The surface this binder covers is a patch of tyrosines and nonpolar side chains, with exposed backbone available for hydrogen bonding and charged residues around it. It belongs to the 14 kDa phosphohistidine phosphatase of the marmoset Callithrix jacchus, and the binder is an 86-residue miniprotein with four helices.

Target sequence: MAAAGLAHIPDVDIDSDGVFKYVLIRIHSAPRSGAPAAESKEIVRGYKWAEYHADIYDKVSGDMQKQGCDCECLGGGRISHQSQDKKIHVYGYSMAYGPAQHSISTEKIKAKYPDYEVTWANDGY

Starting binder sequence: SKEAKEELHKKMKKAMKEIRDLANSPNVDESELLKLIEKHYKELYKFMKENDFPEEAFDFLKEVFEKMRDKVGDKEALDKYLRINM

Backbone model:
Amino acid sequence: MAAAGLAHIPDVDIDSDGVFKYVLIRIHSAPRSGAPAAESKEIVRGYKWAEYHADIYDKVSGDMQKQGCDCECLGGGRISHQSQDKKIHVYGYSMAYGPAQHSISTEKIKAKYPDYEVTWANDGY
Amino acid sequence: SKEAKEELHKKMKKAMKEIRDLANSPNVDESELLKLIEKHYKELYKFMKENDFPEEAFDFLKEVFEKMRDKVGDKEALDKYLRINM
């Protein structure tokens, strides 16, 4: 039996400083021959280079697919990252993918940035 | 289902692009833009009803389309709203 792990994939990868789009993605490892059921986890990805939420999802899901993983976009929003003040705010939505459950995203961001004030809201244009 | 959600994502992307393209067209009037917005709302609502989407999805669709409707008289505000959330 081969273990199919997702630990090598960071839970959170977001740019520093600025306001940018983000998506919450569920990734699934593909079962290997003779392996038990696939694992899954949620990851947070947000980048200044992205004009659209789909730009992020297409890039990340493509990278995951090359690793044999399948993806589902659970929604999106925006992140305001202010490293000088150690503040991150997670808010908004994606028109195409819907609002992410920002409480999930925030819990993961707090784990990466334990000294930050990390907050969320369901709205915030 | 996962397949229905992915199809909804594709339909939403197409609808938003069409609305944004019309909003940025020269000399488009408010009536034409409103008609396109309502057309997409009805089509998306029907798709979601036929595929048994949860109440939260309908609430989101309603909120997005109400916000677009409210901005039809200000094409710059509408374009900004679309650009930020697409």
């Amino acid at each position: 039996m081969a273990a199919a792990g997702l630990a090598h994939i960071p839970d959170v990868d977001i740019d520093s400083d600025g306001v940018f789009k983000y998506v919450l993605i569920r990734i699934h490892s593909a079962p290997r021959s003779g392996a038990p059921a696939a694992e899954s986890k949620e990851i947070v990805r947000g980048y200044k280079w992205a004009e659209y939420h789909a730009d992020i999802y297409d890039k990340v899901s493509g990278d995951m697919q090359k690793q044999g993983c399948d993806c589902e976009c659970l929604g999106g929003g925006r992140i305001s990252h202010q490293s000088q003040d150690k503040k991150i705010h997670v808010y908004g939505y994606s028109m195409a993918y819907g609002p992410a459950q920002h409480s999930i995203s925030t819990e993961k961001i707090k784990a990466k940035y334990p000294d930050y004030e990390v907050t969320w809201a369901n709205d915030g244009y | 289902s996962k397949e229905a959600k992915e199809e909804l994502h594709k339909k939403m992307k197409k609808a938003m692009k069409e609305i944004r393209d019309l909003a940025n067209s020269p000399n488009v009037d408010e009536s034409e833009l409103l008609k396109l917005i309502e057309k997409h709302y009805k089509e998306l609502y029907k798709f979601m009803k036929e595929n048994d989407f949860p109440e939260e999805a309908f609430d989101f669709l309603k909120e997005v389309f109400e916000k677009m409707r409210d901005k039809v008289g200000d094409k710059e505000a509408l374009d900004k709203y679309l650009r930020i959330n697409m």

Every structure and every effect on binding described here comes from computation rather than experiment. In each round, a script applies a few swaps to the working design, meaning the best binder so far. Swapped residues always belong to the binder.

What happens when the starting design takes M16→I, F60→S and I84→L? Predicted binding is greatly reduced, and the swaps are dropped. Originally, binder M16 rests on target M95, F60 on target Y93, M95, G98 and P99, and I84 on target R78 and Y125. The variant cannot be placed reliably, so its contacts are unknown. Trading a broad ring for a small polar serine is a plausible cause, though the other swaps may contribute.

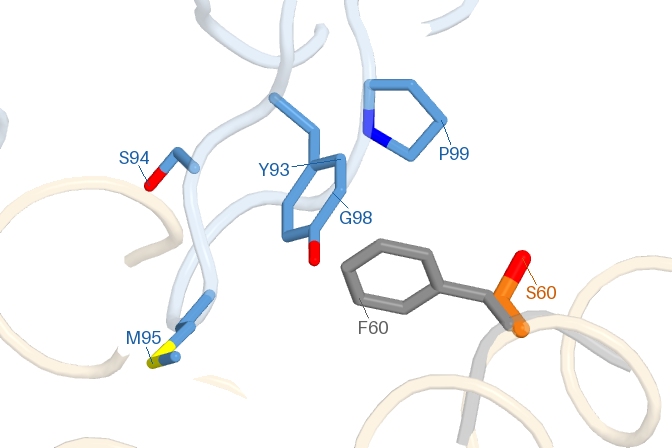
F60→S laid onto the earlier pose, with the old side chain gray, the new one orange, and target Y93, S94, M95, G98 and P99 blue. In every panel, a dashed line is a polar contact in that particular model; only those that persist from model to model count as bonds in the text.

How does the binder fare with K5→G and E63→A? The pair is predicted to impair binding severely. K5 in helix 1 forms a salt bridge with target E72, while E63 only grazes target Y93. No dependable arrangement emerges for the variant, but glycine cannot supply that bridge and may also loosen the helix. The starting design stays.

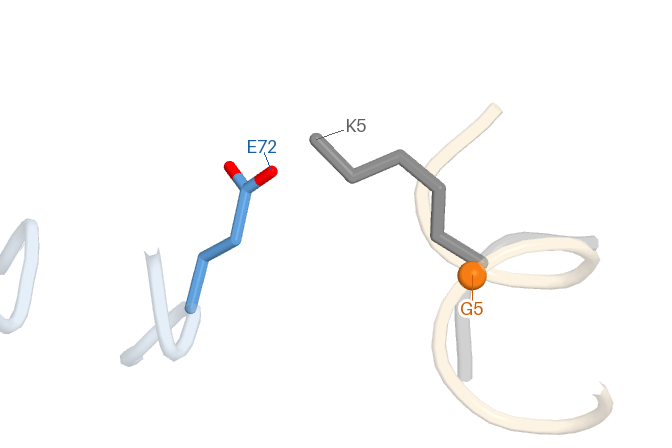
K5→G on the earlier pose, beside target E72.

What do M48→I, N85→H and M86→I do together? They sharply reduce predicted binding and are discarded. M48 has no lasting contact with the target. N85 lies against target Y93 and M95, and M86 against target Y52, and their backbones hydrogen-bond to those of target M95 and H53, respectively. New side-chain shapes might disturb this pairing, but the variant's position is too uncertain to tell.

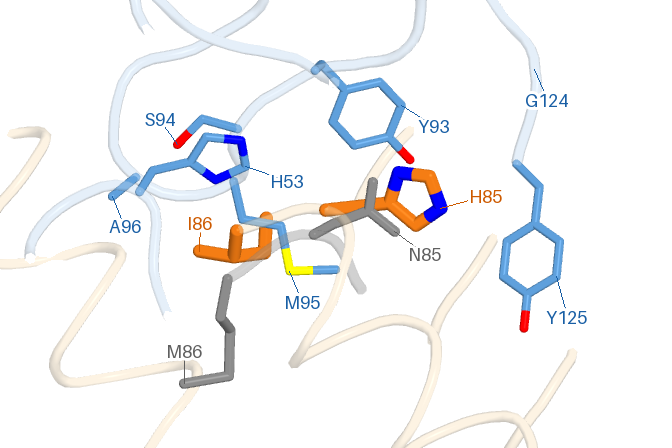
N85→H and M86→I on the earlier pose, with target H53, Y93, M95 and Y125.

Do F60→T, K80→R and N85→P help or hinder? Predicted binding is much reduced, so the working design stands. K80 makes no regular target contact, and the variant has no trustworthy placement. Threonine probably cannot cover the target patch around Y93 and P99 as F60 does, while proline lacks a backbone NH and could upset the pairing with target M95.

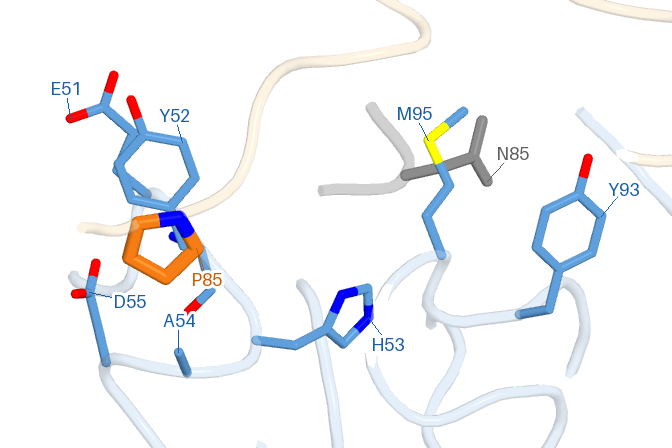
N85→P on the earlier pose, near target Y52, H53, Y93 and M95.

What follows from H9→Q, E63→F and N85→V? Predicted binding is greatly improved, and this becomes the working design. Q9 sits against target Y97, as the histidine did. F63 lies on target Y93, which the glutamate hardly reached. V85 retains the contacts with target Y93 and M95, including the backbone pairing, and adds contact with target Y125 and a backbone hydrogen bond to target H53.

Elsewhere, binder M12 now reaches target M95, and binder K13 touches and hydrogen-bonds to target Y97. Better nonpolar coverage of the tyrosines may explain the gain, but no single swap can be credited.

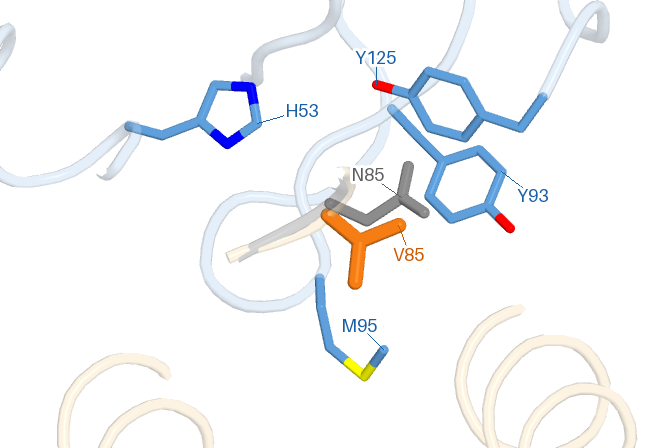
N85→V among target H53, Y93, M95 and Y125.

How does this working design respond to R20→Y, R83→P and M86→I? The set is predicted to impair binding strongly and is not kept. Beforehand, R20 skims target E51 and Y52, the backbone of R83 hydrogen-bonds to target K21, and M86 meets target Y52 and H53. The new contacts cannot be established. Proline may distort helix 4 and misalign the end of the chain.

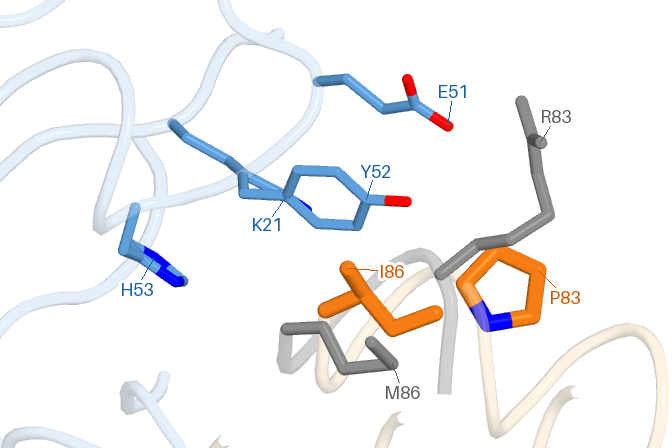
M86→I and R83→P on the earlier pose, with target K21, E51, Y52 and H53.

What is the effect of F60→Y, K67→R and V85→K? Predicted binding is steeply reduced, and the swaps are set aside. K67 only brushes target Y93, whereas F60 and V85 both lie against target Y93 and M95. Putting a hydroxyl and a charge into that largely nonpolar contact could be costly, although there is no reliable model of the variant complex to confirm it.

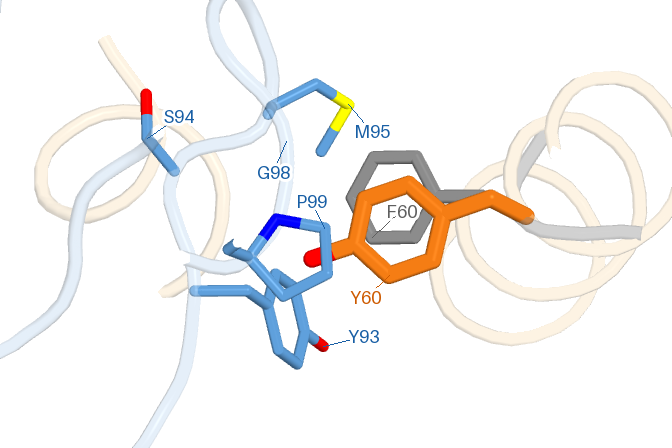
F60→Y on the earlier pose, with target Y93, M95, G98 and P99.

Where do two helix 1 swaps, Q9→M and M16→V, lead? They greatly reduce predicted binding, and neither is retained. Q9 normally meets target Y97 and M16 meets target M95, but the variant's placement is uncertain. Valine is shorter than methionine and, like the isoleucine tried there earlier, branches near the backbone, so position 16 may need an unbranched chain's reach.

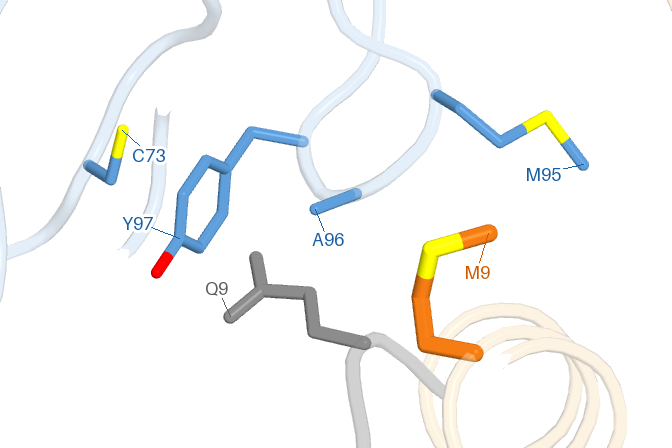
Q9→M with target C73, M95, A96 and Y97.

What comes of F60→Y, F63→W and L82→F? Predicted binding is far reduced, leaving the working design in place. Y60 keeps the contacts with target Y93, G98 and P99, but exchanges packing against target M95 for hydrogen bonds to the target backbone at S94 and M95. W63 still lies on target Y93, and F82 presses on target M95, which leucine only grazed.

Meanwhile, binder V85 loses its backbone hydrogen bond to target H53. The larger rings may shift the fit, and the new hydrogen bonds evidently do not compensate.

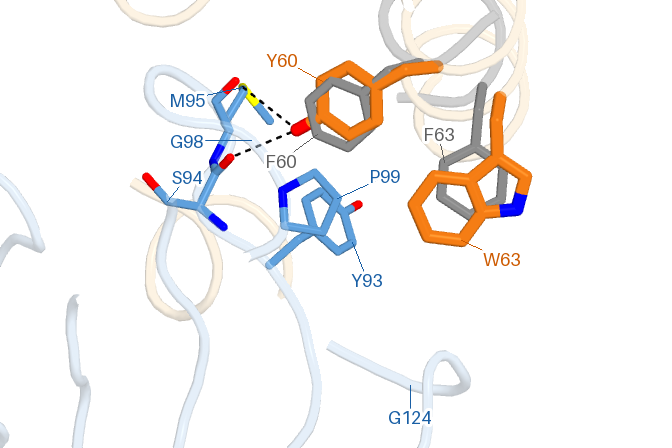
F60→Y and F63→W with target Y93, S94, M95, P99 and G124.

How do F60→R and Y81→H play out? Together they are predicted to impair binding heavily, and both are dropped. The original rings each contact target Y93 and M95, and binder Y81 also hydrogen-bonds to that tyrosine. The variant finds no convincing position. Charged arginine probably suits this patch poorly, and the shorter histidine may miss the hydrogen bond.

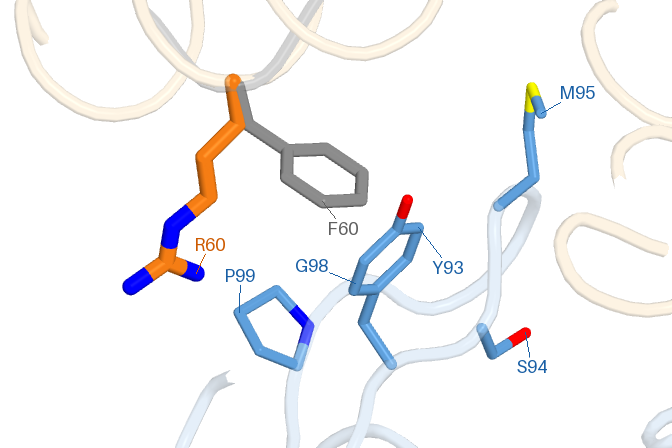
F60→R on the earlier pose, with target Y93, M95, G98 and P99.

What if the swaps are Q9→M, M68→W and I84→Q? Predicted binding is severely reduced, and nothing is carried forward. In the working design, Q9 touches target Y97, M68 just reaches target M95, and I84 leans on target R78 and Y125. Bulky tryptophan might crowd the binder's helices, but with the variant's contacts unresolved, the cause remains open.

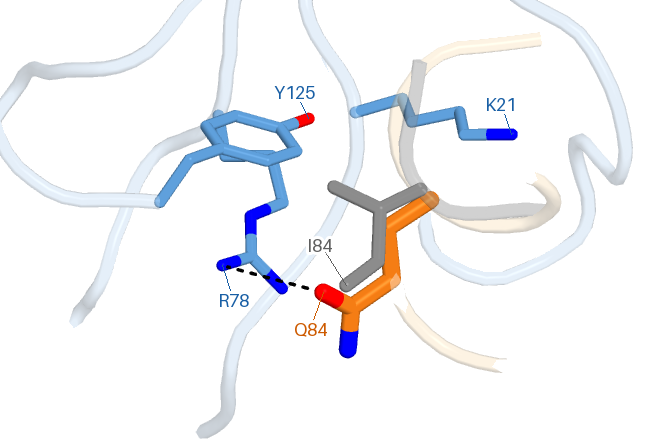
I84→Q beside target K21, R78 and Y125.

Which way do K13→I, I84→Q and M86→L move the design? They are predicted to impair binding greatly and are rejected. K13 contacts target A54, A96 and Y97, hydrogen-bonding to the last, whereas I13 reaches only target A96. Q84 preserves contact with target R78 and Y125 and adds a backbone hydrogen bond to the latter. L86 engages target Y52 and H53 as methionine did.

Binder K17 gains target Y52, but binder K5 loses its bridge to target E72 and binder M12 leaves target A96. The cost may therefore lie along helix 1.

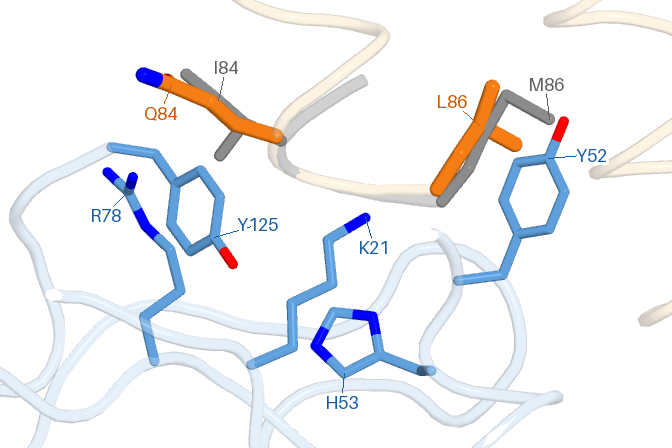
I84→Q and M86→L with target K21, Y52, H53, R78 and Y125.

What results from K2→Q, F60→S and K67→I? Predicted binding is strongly reduced, so the working design continues. Q2 gives up the lysine's salt bridge with target D70, and S60 maintains none of the ring's contacts with target Y93, M95, G98 and P99. Position 67 remains marginal. Binder Y81 gains target Y125, but binder K5 parts from target E72, and binder M12 and K13 from target A96. Losing both central packing and outlying charge pairs likely explains the drop.

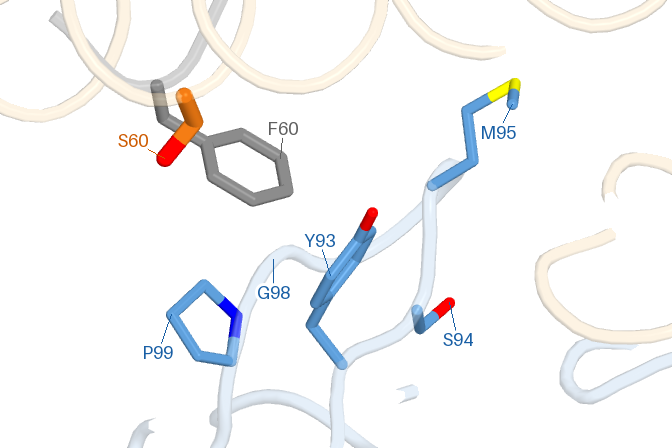
F60→S with target Y93, S94, M95, G98 and P99.

How does the interface take K5→M, V64→I and L82→A? These swaps sharply reduce predicted binding and go no further. Methionine cannot reproduce the salt bridge from K5 to target E72. V64 sits against target Y93 and M95, where isoleucine might be cramped, and L82 lightly touches target M95, where alanine might leave a gap. These remain guesses, since the variant cannot be positioned with confidence.

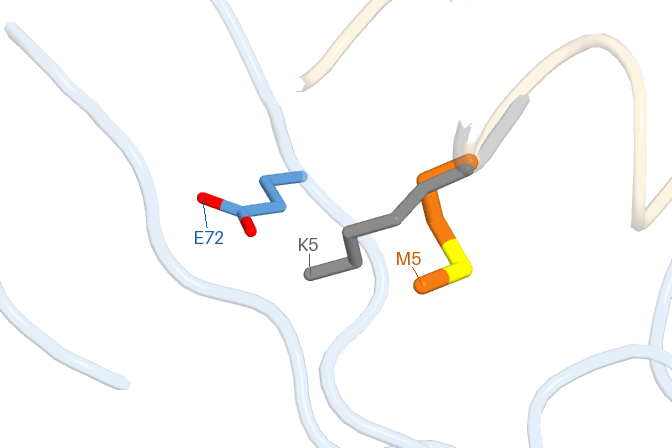
K5→M on the earlier pose, beside target E72.

What about R83→P together with M86→Q? Predicted binding is greatly reduced, and the pair is discarded. The original residues make backbone hydrogen bonds to target K21 and H53, and M86 also rests on target Y52. How the variant sits is unclear. Both rounds with proline at 83 fare poorly, which fits a distorted backbone, though neither tests it alone.

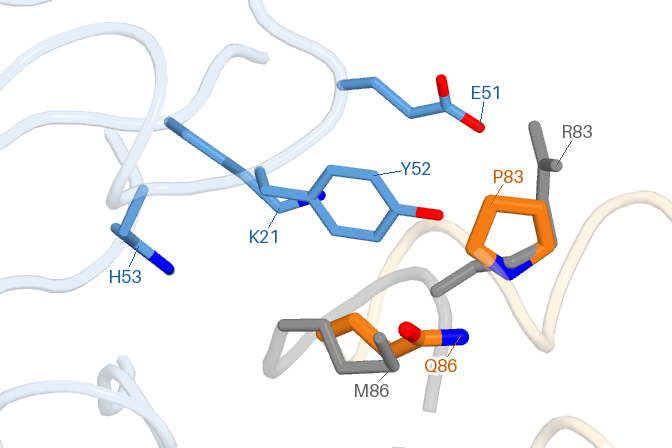
M86→Q and R83→P on the earlier pose, with target K21, E51, Y52 and H53.

What happens with K13→F, V85→N and M86→I? The combination is predicted to improve binding and becomes the working design. F13 trades the lysine's contacts with target A54, A96 and Y97 for target Y52, an aromatic partner. Position 85 returns to asparagine, keeping target Y93 and M95 but giving up target H53 and Y125. I86 preserves contact with target Y52 and backbone pairing with target H53, and adds target M95.

Binder Q9 gains target A96, binder K17 gains target Y52, and the backbone of binder F60 hydrogen-bonds to target Y125, while binder M12 and V64 lose target M95 and Y93, respectively. Fuller coverage of target Y52 may be the benefit. M86→I also appears in two earlier losing sets, a reminder that a group's outcome does not judge each member.

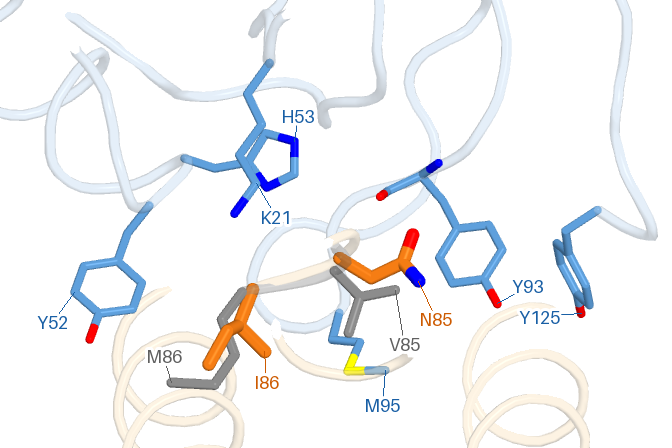
V85→N and M86→I with target Y52, H53, Y93, M95 and Y125.

How do Q9→S, M12→Y and F13→S affect this working design? Predicted binding is much reduced, and all three are dropped. Q9 and M12 share target A96, Q9 also meets target Y97, and F13 covers target Y52. No reliable arrangement is found for the variant. The serines may be too short to maintain those contacts, and a rigid tyrosine may fit poorly at 12.

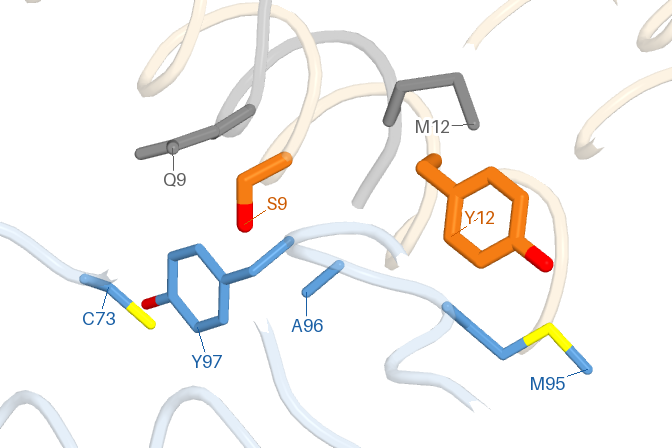
Q9→S and M12→Y with target C73, M95, A96 and Y97.

What do K2→R and M12→R bring? Predicted binding is improved, and both swaps join the working design. R2 keeps the salt bridge to target D70, hydrogen-bonds to the backbone of target C71, and lies against target E72 and R32, despite sharing the latter's charge. R12 still touches target A96 and adds hydrogen bonds to the target backbone at M95 and A96.

Binder E3 and E6 now form salt bridges with target R32, perhaps offsetting the repulsion, while binder K5 loses its bridge to target E72. Arginine's reach and multiple hydrogen-bond donors plausibly help, though the two swaps cannot be separated.

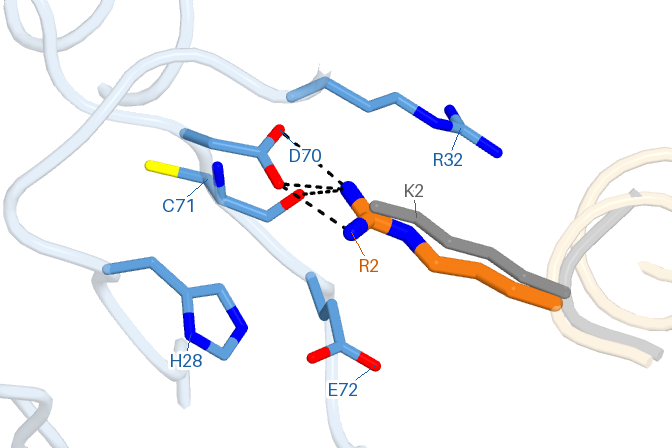
K2→R with target H28, R32, D70, C71 and E72.

This is the best design overall, with predicted binding greatly improved over the start. It carries K2→R, H9→Q, M12→R, K13→F, E63→F and M86→I.

Final binder sequence: SREAKEELQKKRFKAMKEIRDLANSPNVDESELLKLIEKHYKELYKFMKENDFPEEAFDFLKFVFEKMRDKVGDKEALDKYLRINI

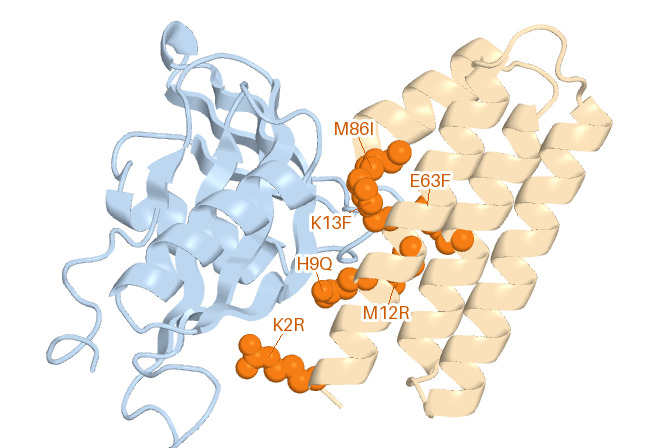
The final complex, with the target pale blue, the binder pale orange and side chains that differ from the start as orange spheres.

For this target, the predictions favor close nonpolar packing around its Y93 and M95. The binder supplies that with rings at F60, F63 and Y81 and nonpolar chains at M16, V64 and L82. Phenylalanine looks especially worth keeping at 60, since every set placing serine, threonine, tyrosine or arginine there reduces predicted binding.

At the binder's end, the predictions favor a backbone able to hydrogen-bond from positions 83, 85 and 86 to target K21, M95 and H53. Asparagine or valine serves at 85, while binder I84 covers target R78, and binder F13 and I86 cover target Y52. Along helix 1, long polar side chains suit the surroundings: binder Q9 beside target Y97, binder R12 reaching the target backbone, and charge pairs from binder R2 to target D70, binder E3 and E6 to target R32, and binder R20 to target E51.

The predictions argue against proline at binder 83 or 85, glycine or serine on the contact face of helix 1, isoleucine or valine at 16, and extra bulk or charge in the central packing from helices 3 and 4. Because every round combines swaps, these preferences are inferences from groups of changes.